Editing a nanobody against ribonuclease VapC

Target, ribonuclease VapC from Luteitalea: MTTPVHLDTSFLVRSVCPENVEAASLLEWLEQGRPVMISAMVWAEFLCGPLTDGQRTLAMQVVGEPVAVGGREAELAARLYNTSGRRRGSLADCLIAAAAIEGGAPLATADNSFARFADAGLLLA

Starting nanobody, numbered sequentially along the chain: QVQLVETGGGLVQAGGSLRLSCAASGNTSNFIVMGWFRQAPGKQRELVAAIWIVGMEIYADSVKGRFTISRDNTKGSVYLQMNSLKPEDTAVYYCAAVERTPGRVVKAYWGRGTQVTVSS

Structure prediction before any mutation:
Amino acid sequence: MTTPVHLDTSFLVRSVCPENVEAASLLEWLEQGRPVMISAMVWAEFLCGPLTDGQRTLAMQVVGEPVAVGGREAELAARLYNTSGRRRGSLADCLIAAAAIEGGAPLATADNSFARFADAGLLLA
Amino acid sequence: QVQLVETGGGLVQAGGSLRLSCAASGNTSNFIVMGWFRQAPGKQRELVAAIWIVGMEIYADSVKGRFTISRDNTKGSVYLQMNSLKPEDTAVYYCAAVERTPGRVVKAYWGRGTQVTVSS
Repeated sequence: MTTPVHLDTSFLVRSVCPENVEAASLLEWLEQGRPVMISAMVWAEFLCGPLTDGQRTLAMQVVGEPVAVGGREAELAARLYNTSGRRRGSLADCLIAAAAIEGGAPLATADNSFARFADAGLLLA
Repeated sequence: QVQLVETGGGLVQAGGSLRLSCAASGNTSNFIVMGWFRQAPGKQRELVAAIWIVGMEIYADSVKGRFTISRDNTKGSVYLQMNSLKPEDTAVYYCAAVERTPGRVVKAYWGRGTQVTVSS
């Protein structure tokens, strides 16, 4: 049984560009039958960036329907925010981490700042 | 049920060329990416090249400029043109395809592999 992996926005953006190592990592997970998932927060951030139609379509095919942000994710994100210094602008990262934790999946990211959530149960891919 | 069959492997001298083909049978309409992996004796399986249905191509650094992947979406076939072959390219080459099914489930299919041997 293959454990899924969640992506943050930085990883997803890099994975749709063929020159980045994230693109190869993504393929290796898919060939292993490992589902790749994102929260709705990641999807919103990704779509705000400059994308070609091909990149948007590729991302939709890889991740499928984004995971909704519900009450459980919101409550955990608030706890992550409150215990990690209440940094302005960090709530999106807290929501992204909360989705991975609630989904029982490691988070793949190109952003080193997510390591601060390890004590709260975030595993990094 | 989906099956992948590789053809085109064989023995070739260094500097030569081979063209690998992968034929897919069954329903290929949900394939999102197809590609080639290889495994040399005593080594881990590694990506060689992949092509997404939207056309994006990915190559391992070791084969860039020498190998070209292509795909016939109507037939669900994928091809690997291998030029300027080196002894280091000797391996079993596997065709792989990834299908997205409803929901968040992915399913990977693998061929049985074809041997490529490059003599010096």

All structures and effects on binding were computed from a model's assessment of the interface, not measured.

1. The first mutant carried W52Y in CDR2, where tryptophan lay against target L30, L58 and V62. Its predicted affinity was higher than that of the starting nanobody, and it became the parent sequence. Tyrosine contacted target L27 and L58, and its smaller ring may have fitted this hydrophobic helical surface more comfortably.

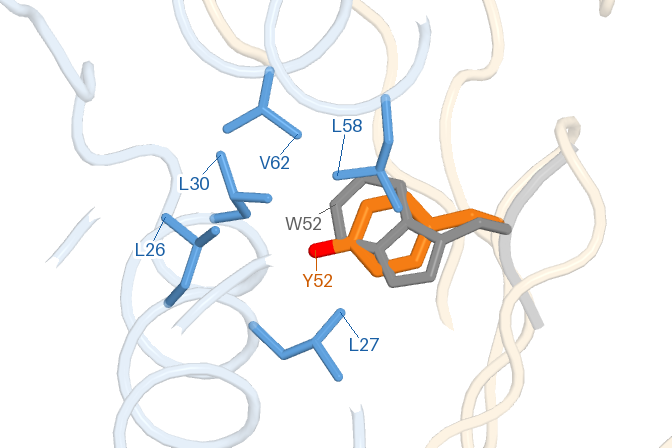
W52Y near target L26, L27, L30, L58 and V62, with the old side chain gray, the new one orange and target residues blue. Each close-up shows one of several predicted models, with close polar atoms joined by dashes; the discussion ignores those that don't recur across predictions.

2. R100L/R104N/V106T changed CDR3. Binder R100 had hydrogen-bonded to the backbone of target Q61 and R104 to that of target E65 and P66, while V106 touched target L30 and G33. For modelled binding the combination was beneficial, and all three edits were kept. L100 rested on target Q61, and N104 and T106 hydrogen-bonded to the target backbone at Q61 and L30, respectively. Shorter side chains may have been less costly to hold in place, although no single edit could be credited.

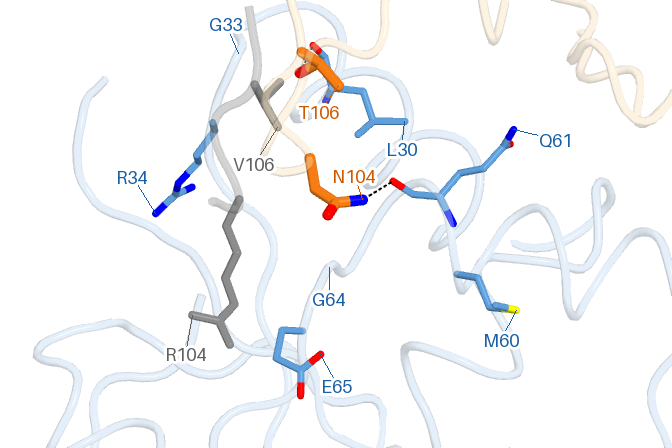
R104N and V106T with target L30, G33, Q61, G64 and E65.

3. E57I replaced a CDR2 glutamate that only grazed target P18. The prediction called it neutral for binding, and the parent sequence stood. Isoleucine grazed the same proline, and neighboring binder I58 gained a contact there. Position 57 was probably too peripheral for its charge to matter.

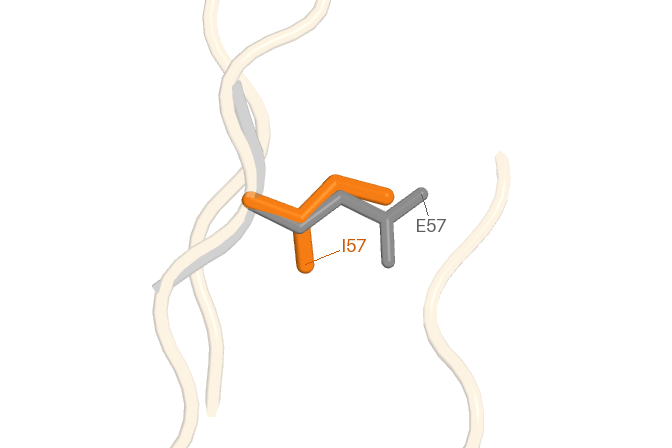
E57I, with no target residue close enough to be drawn.

4. T106L replaced the threonine that touched target L30 and hydrogen-bonded to its backbone. With this edit, engagement was predicted to be severely impaired, and it was dropped. The mutant could not be placed reliably on the target. Leucine lacks the bonding hydroxyl and may also have been too bulky.

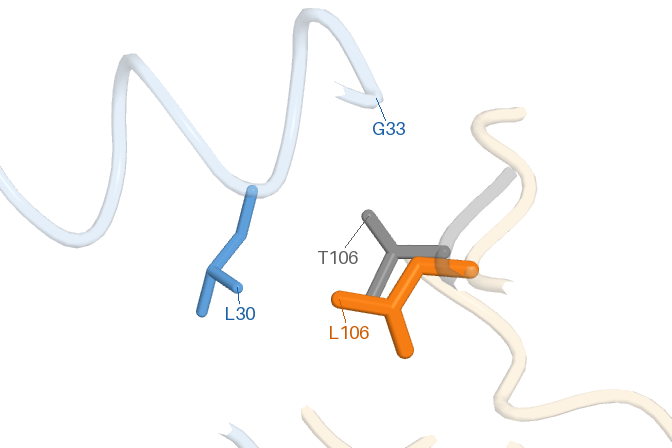
T106L laid onto the parent's pose, beside target L30 and G33.

5. Y52L/L100Y/N104L altered the tyrosine lying on target L30 and L58, the leucine on target Q61 and the asparagine bonded to that glutamine's backbone. These edits were expected to lower affinity greatly, and none was kept. No dependable binding arrangement emerged. Losing the ring at 52 or the amide at 104 could have contributed, as could added bulk at 100.

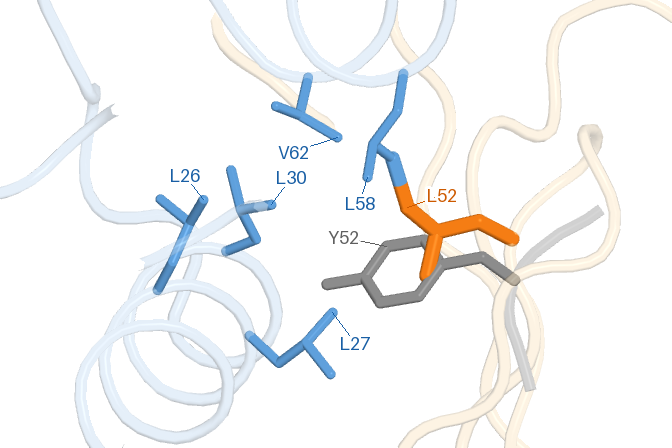
Y52L with target L26, L27, L30, L58 and V62.

6. N104L alone removed the asparagine that bonded to the backbone of target Q61 and touched target G64. Computed affinity was lower than for the parent sequence, which was retained. Leucine still met target G64 but made no hydrogen bond, suggesting that this stretch of backbone preferred a polar partner.

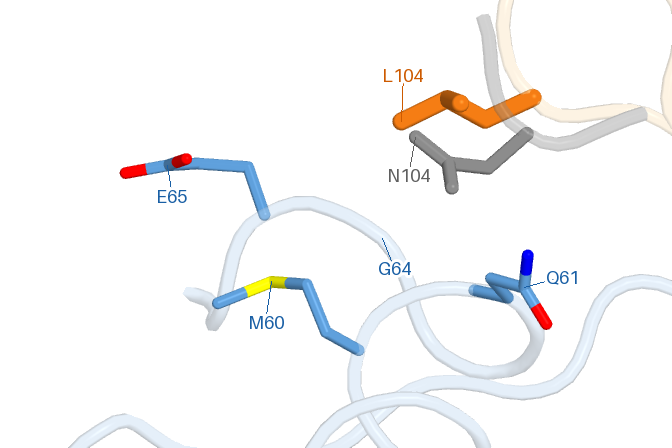
N104L with target M60, Q61, G64 and E65.

7. V98I enlarged a CDR3 valine seated against target L30 and E31. As far as predicted binding went, the edit was beneficial, and it entered the parent sequence. Isoleucine kept both partners, and binder A50 regained an earlier contact with target L27. The extra carbon plausibly filled a small gap.

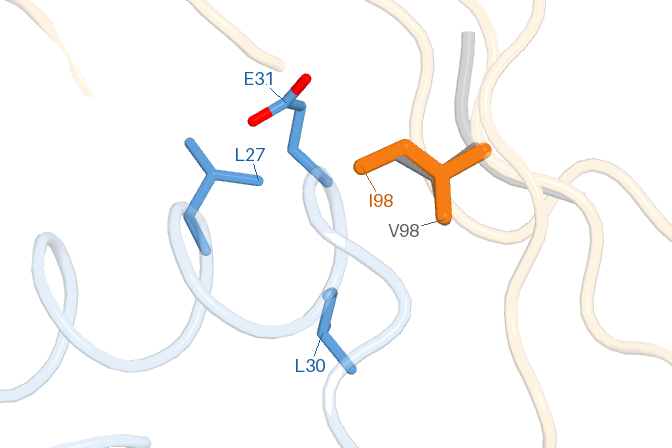
V98I with target L27, L30 and E31.

8. I58L changed the branching of a CDR2 side chain resting on target A23 and L27. The model judged it neutral for binding, and it was not adopted. Leucine served the same partners, apparently equally well. A salt bridge from binder K64 to target E19 disappeared without evident cost.

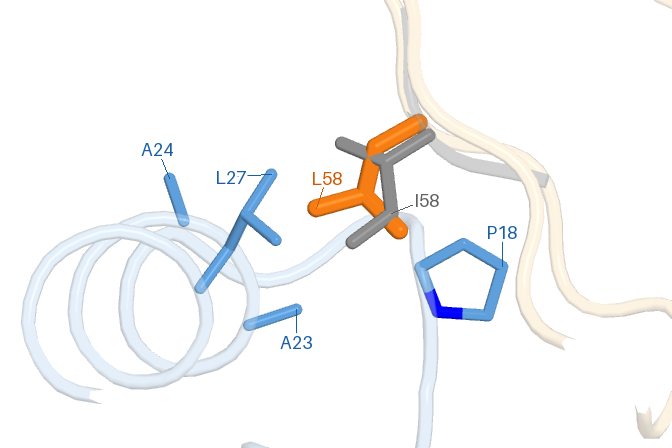
I58L with target P18, A23, A24 and L27.

9. In F31V/I58L/A108T, the original F31 in CDR1 had no stable target contact, I58 touched target A23 and L27, and A108 in CDR3 touched target E31. With these edits, engagement was predicted to be preserved, and the parent sequence stayed. Binder L58 added target P18, T108 hydrogen-bonded to the backbone of target E31, and binder F37 met that glutamate too. The added contacts thus brought no net gain.

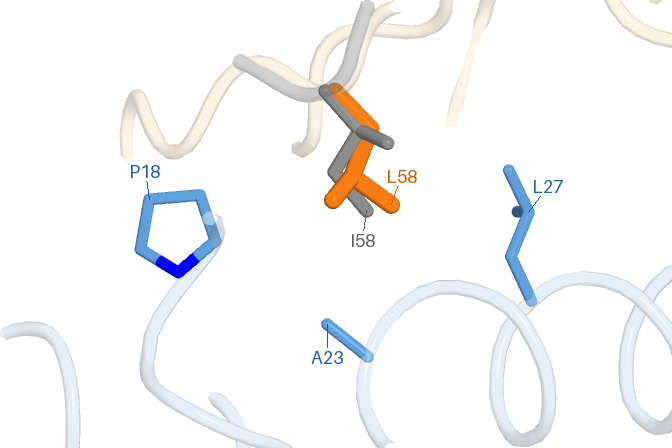
I58L with target P18, A23 and L27.

10. Y52H exchanged the ring lying on target L30 and L58. The edit was expected to lower affinity sharply and was discarded. The model found no convincing placement for the mutant. Histidine, though aromatic, was probably too small and polar for this leucine patch.

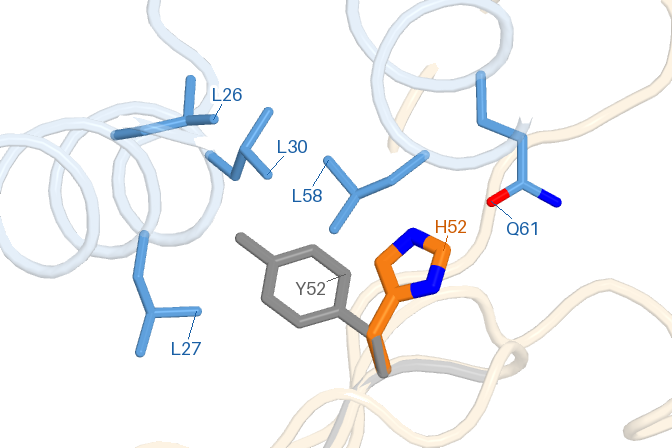
Y52H laid onto the parent's pose, with target L26, L27, L30, L58 and Q61.

11. I58L/L100F/T106S changed the isoleucine on target A23 and L27, the leucine on target Q61 and the threonine bonded to target L30. Predicted affinity fell below that of the parent sequence, so the mutant was set aside. S106 kept the hydrogen bond, but binder L58 reached only target A23. F100 moved onto target V62 and L30, while binder Y52 lost the latter. The two rings may have competed for space, though the edits' effects were not separated.

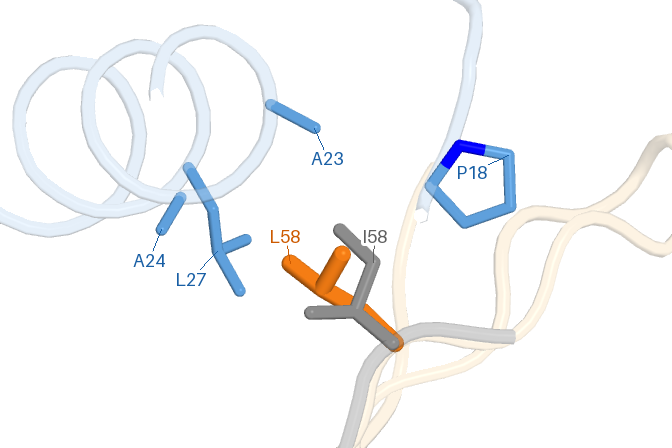
I58L beside target P18, A23, A24 and L27.

12. Y52T put a short polar residue where tyrosine had covered target L30 and L58. For computed binding this was highly detrimental, and tyrosine stayed. The complex could not be modelled with confidence. Threonine presumably could not span the two leucines.

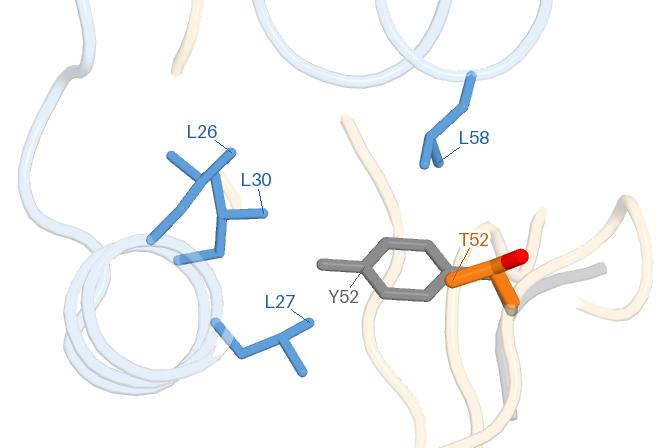
Y52T with target L26, L27, L30 and L58.

13. I98Y introduced a ring where isoleucine met target L30 and E31. The prediction made it a loser for binding by a wide margin, and it was rejected. Tyrosine kept only target E31, which binder A108 no longer touched, and binder N104 shifted from target G64 to M37. The ring was probably too large, displacing CDR3.

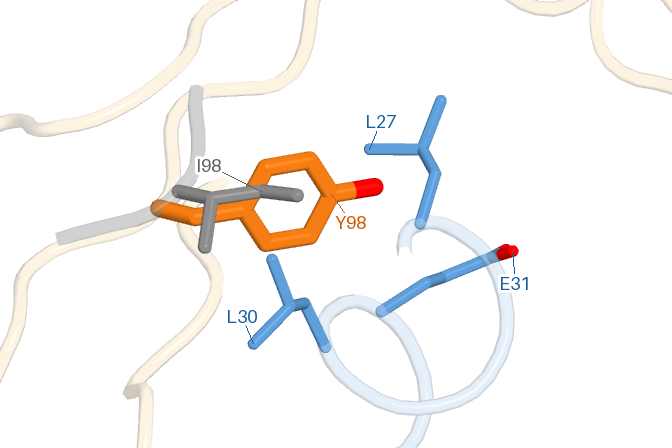
I98Y with target L27, L30 and E31.

14. Y52W/E57P/L100R restored two starting residues and added a proline. Y52 had touched target L30 and L58, E57 had brushed target P18, and L100 had rested on target Q61. With these edits, modelled engagement was greatly impaired, and none was retained. W52 added target V62 and R100 bonded to the backbone of target Q61 and V62, while binder I58 lost target L27. These contacts did not readily explain so large a decline.

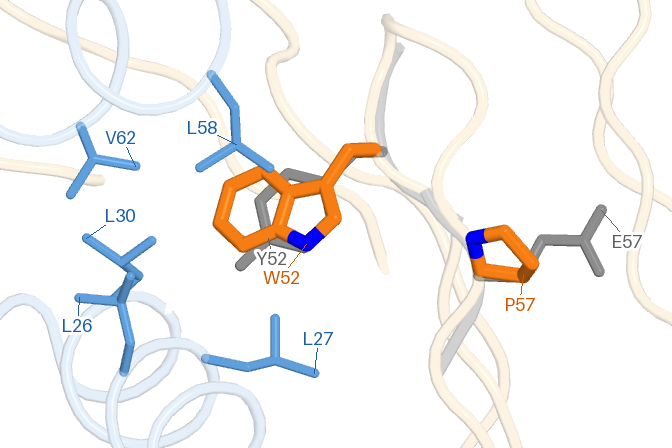
Y52W and E57P with target L26, L27, L30, L58 and V62.

15. E57P alone replaced the glutamate at the edge of target P18. It was expected to leave affinity intact, and the parent sequence was unchanged. Proline made the same marginal contact. The preceding decline therefore probably involved Y52W, L100R or both.

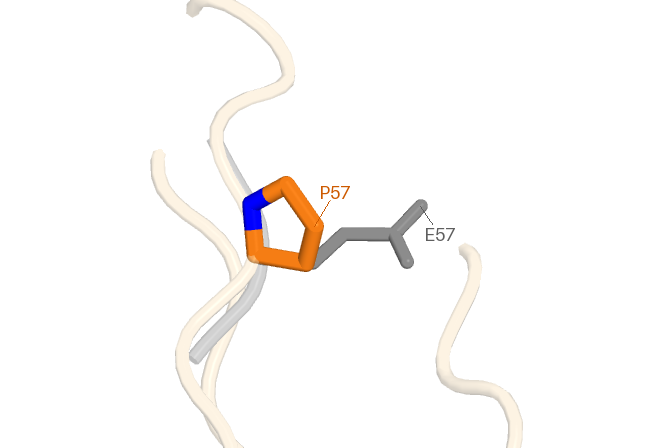
E57P, with no target residue near enough to show.

16. M56F/L100T/N104I changed the CDR2 methionine lying on target V16, C17, P18 and L58, the leucine on target Q61, and the asparagine, which in this parent bonded to the backbone of target V62. Computed affinity was far lower, and the edits were dropped. F56 traded target C17 for Q55, T100 bonded to the backbone of target Q61, and I104 made no lasting contact. Binder A50, Y52 and V54 each lost a target leucine. Disturbed CDR2 packing and the missing amide may both have mattered.

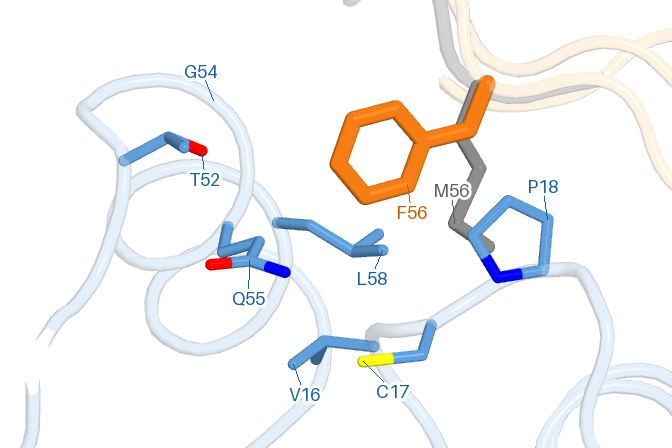
M56F with target V16, C17, P18, Q55 and L58.

17. I98V/L100E/N104A replaced the isoleucine on target L30 and E31, the leucine on target Q61 and the asparagine bonded to target V62. For predicted binding the set was strongly detrimental, and it was not kept. V98 held only target L30, E100 stayed on target Q61, and A104 merely skimmed the surface. Reduced packing and the lost hydrogen bond were plausible causes, while the effect of the new charge remained unresolved.

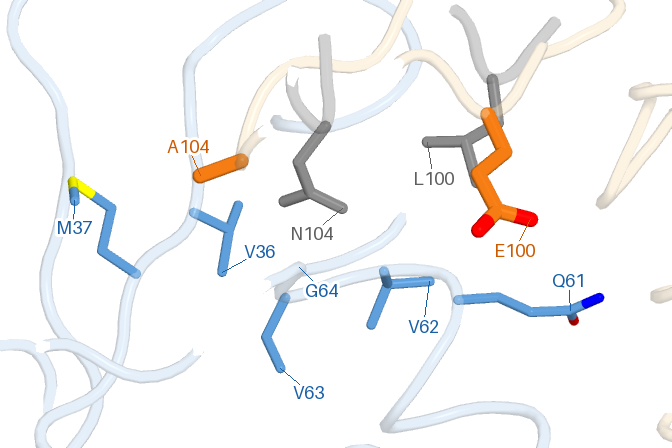
N104A and L100E with target V36, M37, Q61, V62, V63 and G64.

The best design, predicted to bind far better than the start, carried W52Y/V98I/R100L/R104N/V106T: QVQLVETGGGLVQAGGSLRLSCAASGNTSNFIVMGWFRQAPGKQRELVAAIYIVGMEIYADSVKGRFTISRDNTKGSVYLQMNSLKPEDTAVYYCAAIELTPGNVTKAYWGRGTQVTVSS

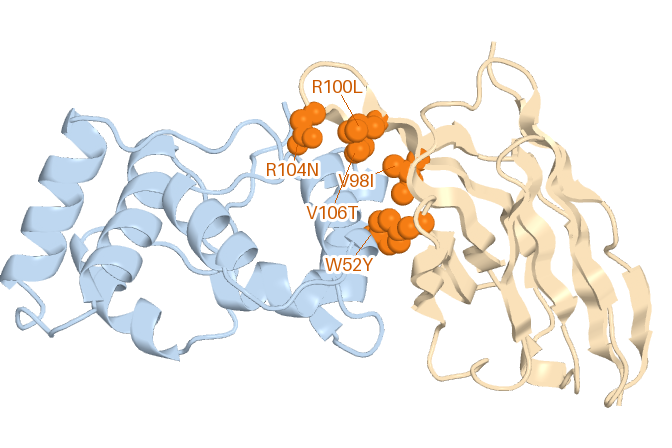
The final complex, with the target pale blue, the binder pale orange and side chains that differ from the start as orange spheres.

The predictions favored a binder that covered the target's hydrophobic helical surface with closely fitted side chains. Tyrosine suited binder position 52, against target L30 and L58, and isoleucine suited 98, against target L30 and E31. Around them, binder V33, L47, A50 and I58 surrounded target L27, V54 and M56 lay on target L58, and L100 rested on target Q61, although that leucine was never tested alone. Exposed target backbone was best met by short hydrogen-bonding residues, asparagine at binder position 104 and threonine at 106.

Binder position 57 tolerated quite different residues, and 58 accepted leucine. The choices to avoid were tryptophan and especially smaller polar residues at 52, a bulky ring at 98, and leucine in place of the polar groups at 104 or 106. Additional contacts alone were a poor guide to predicted affinity.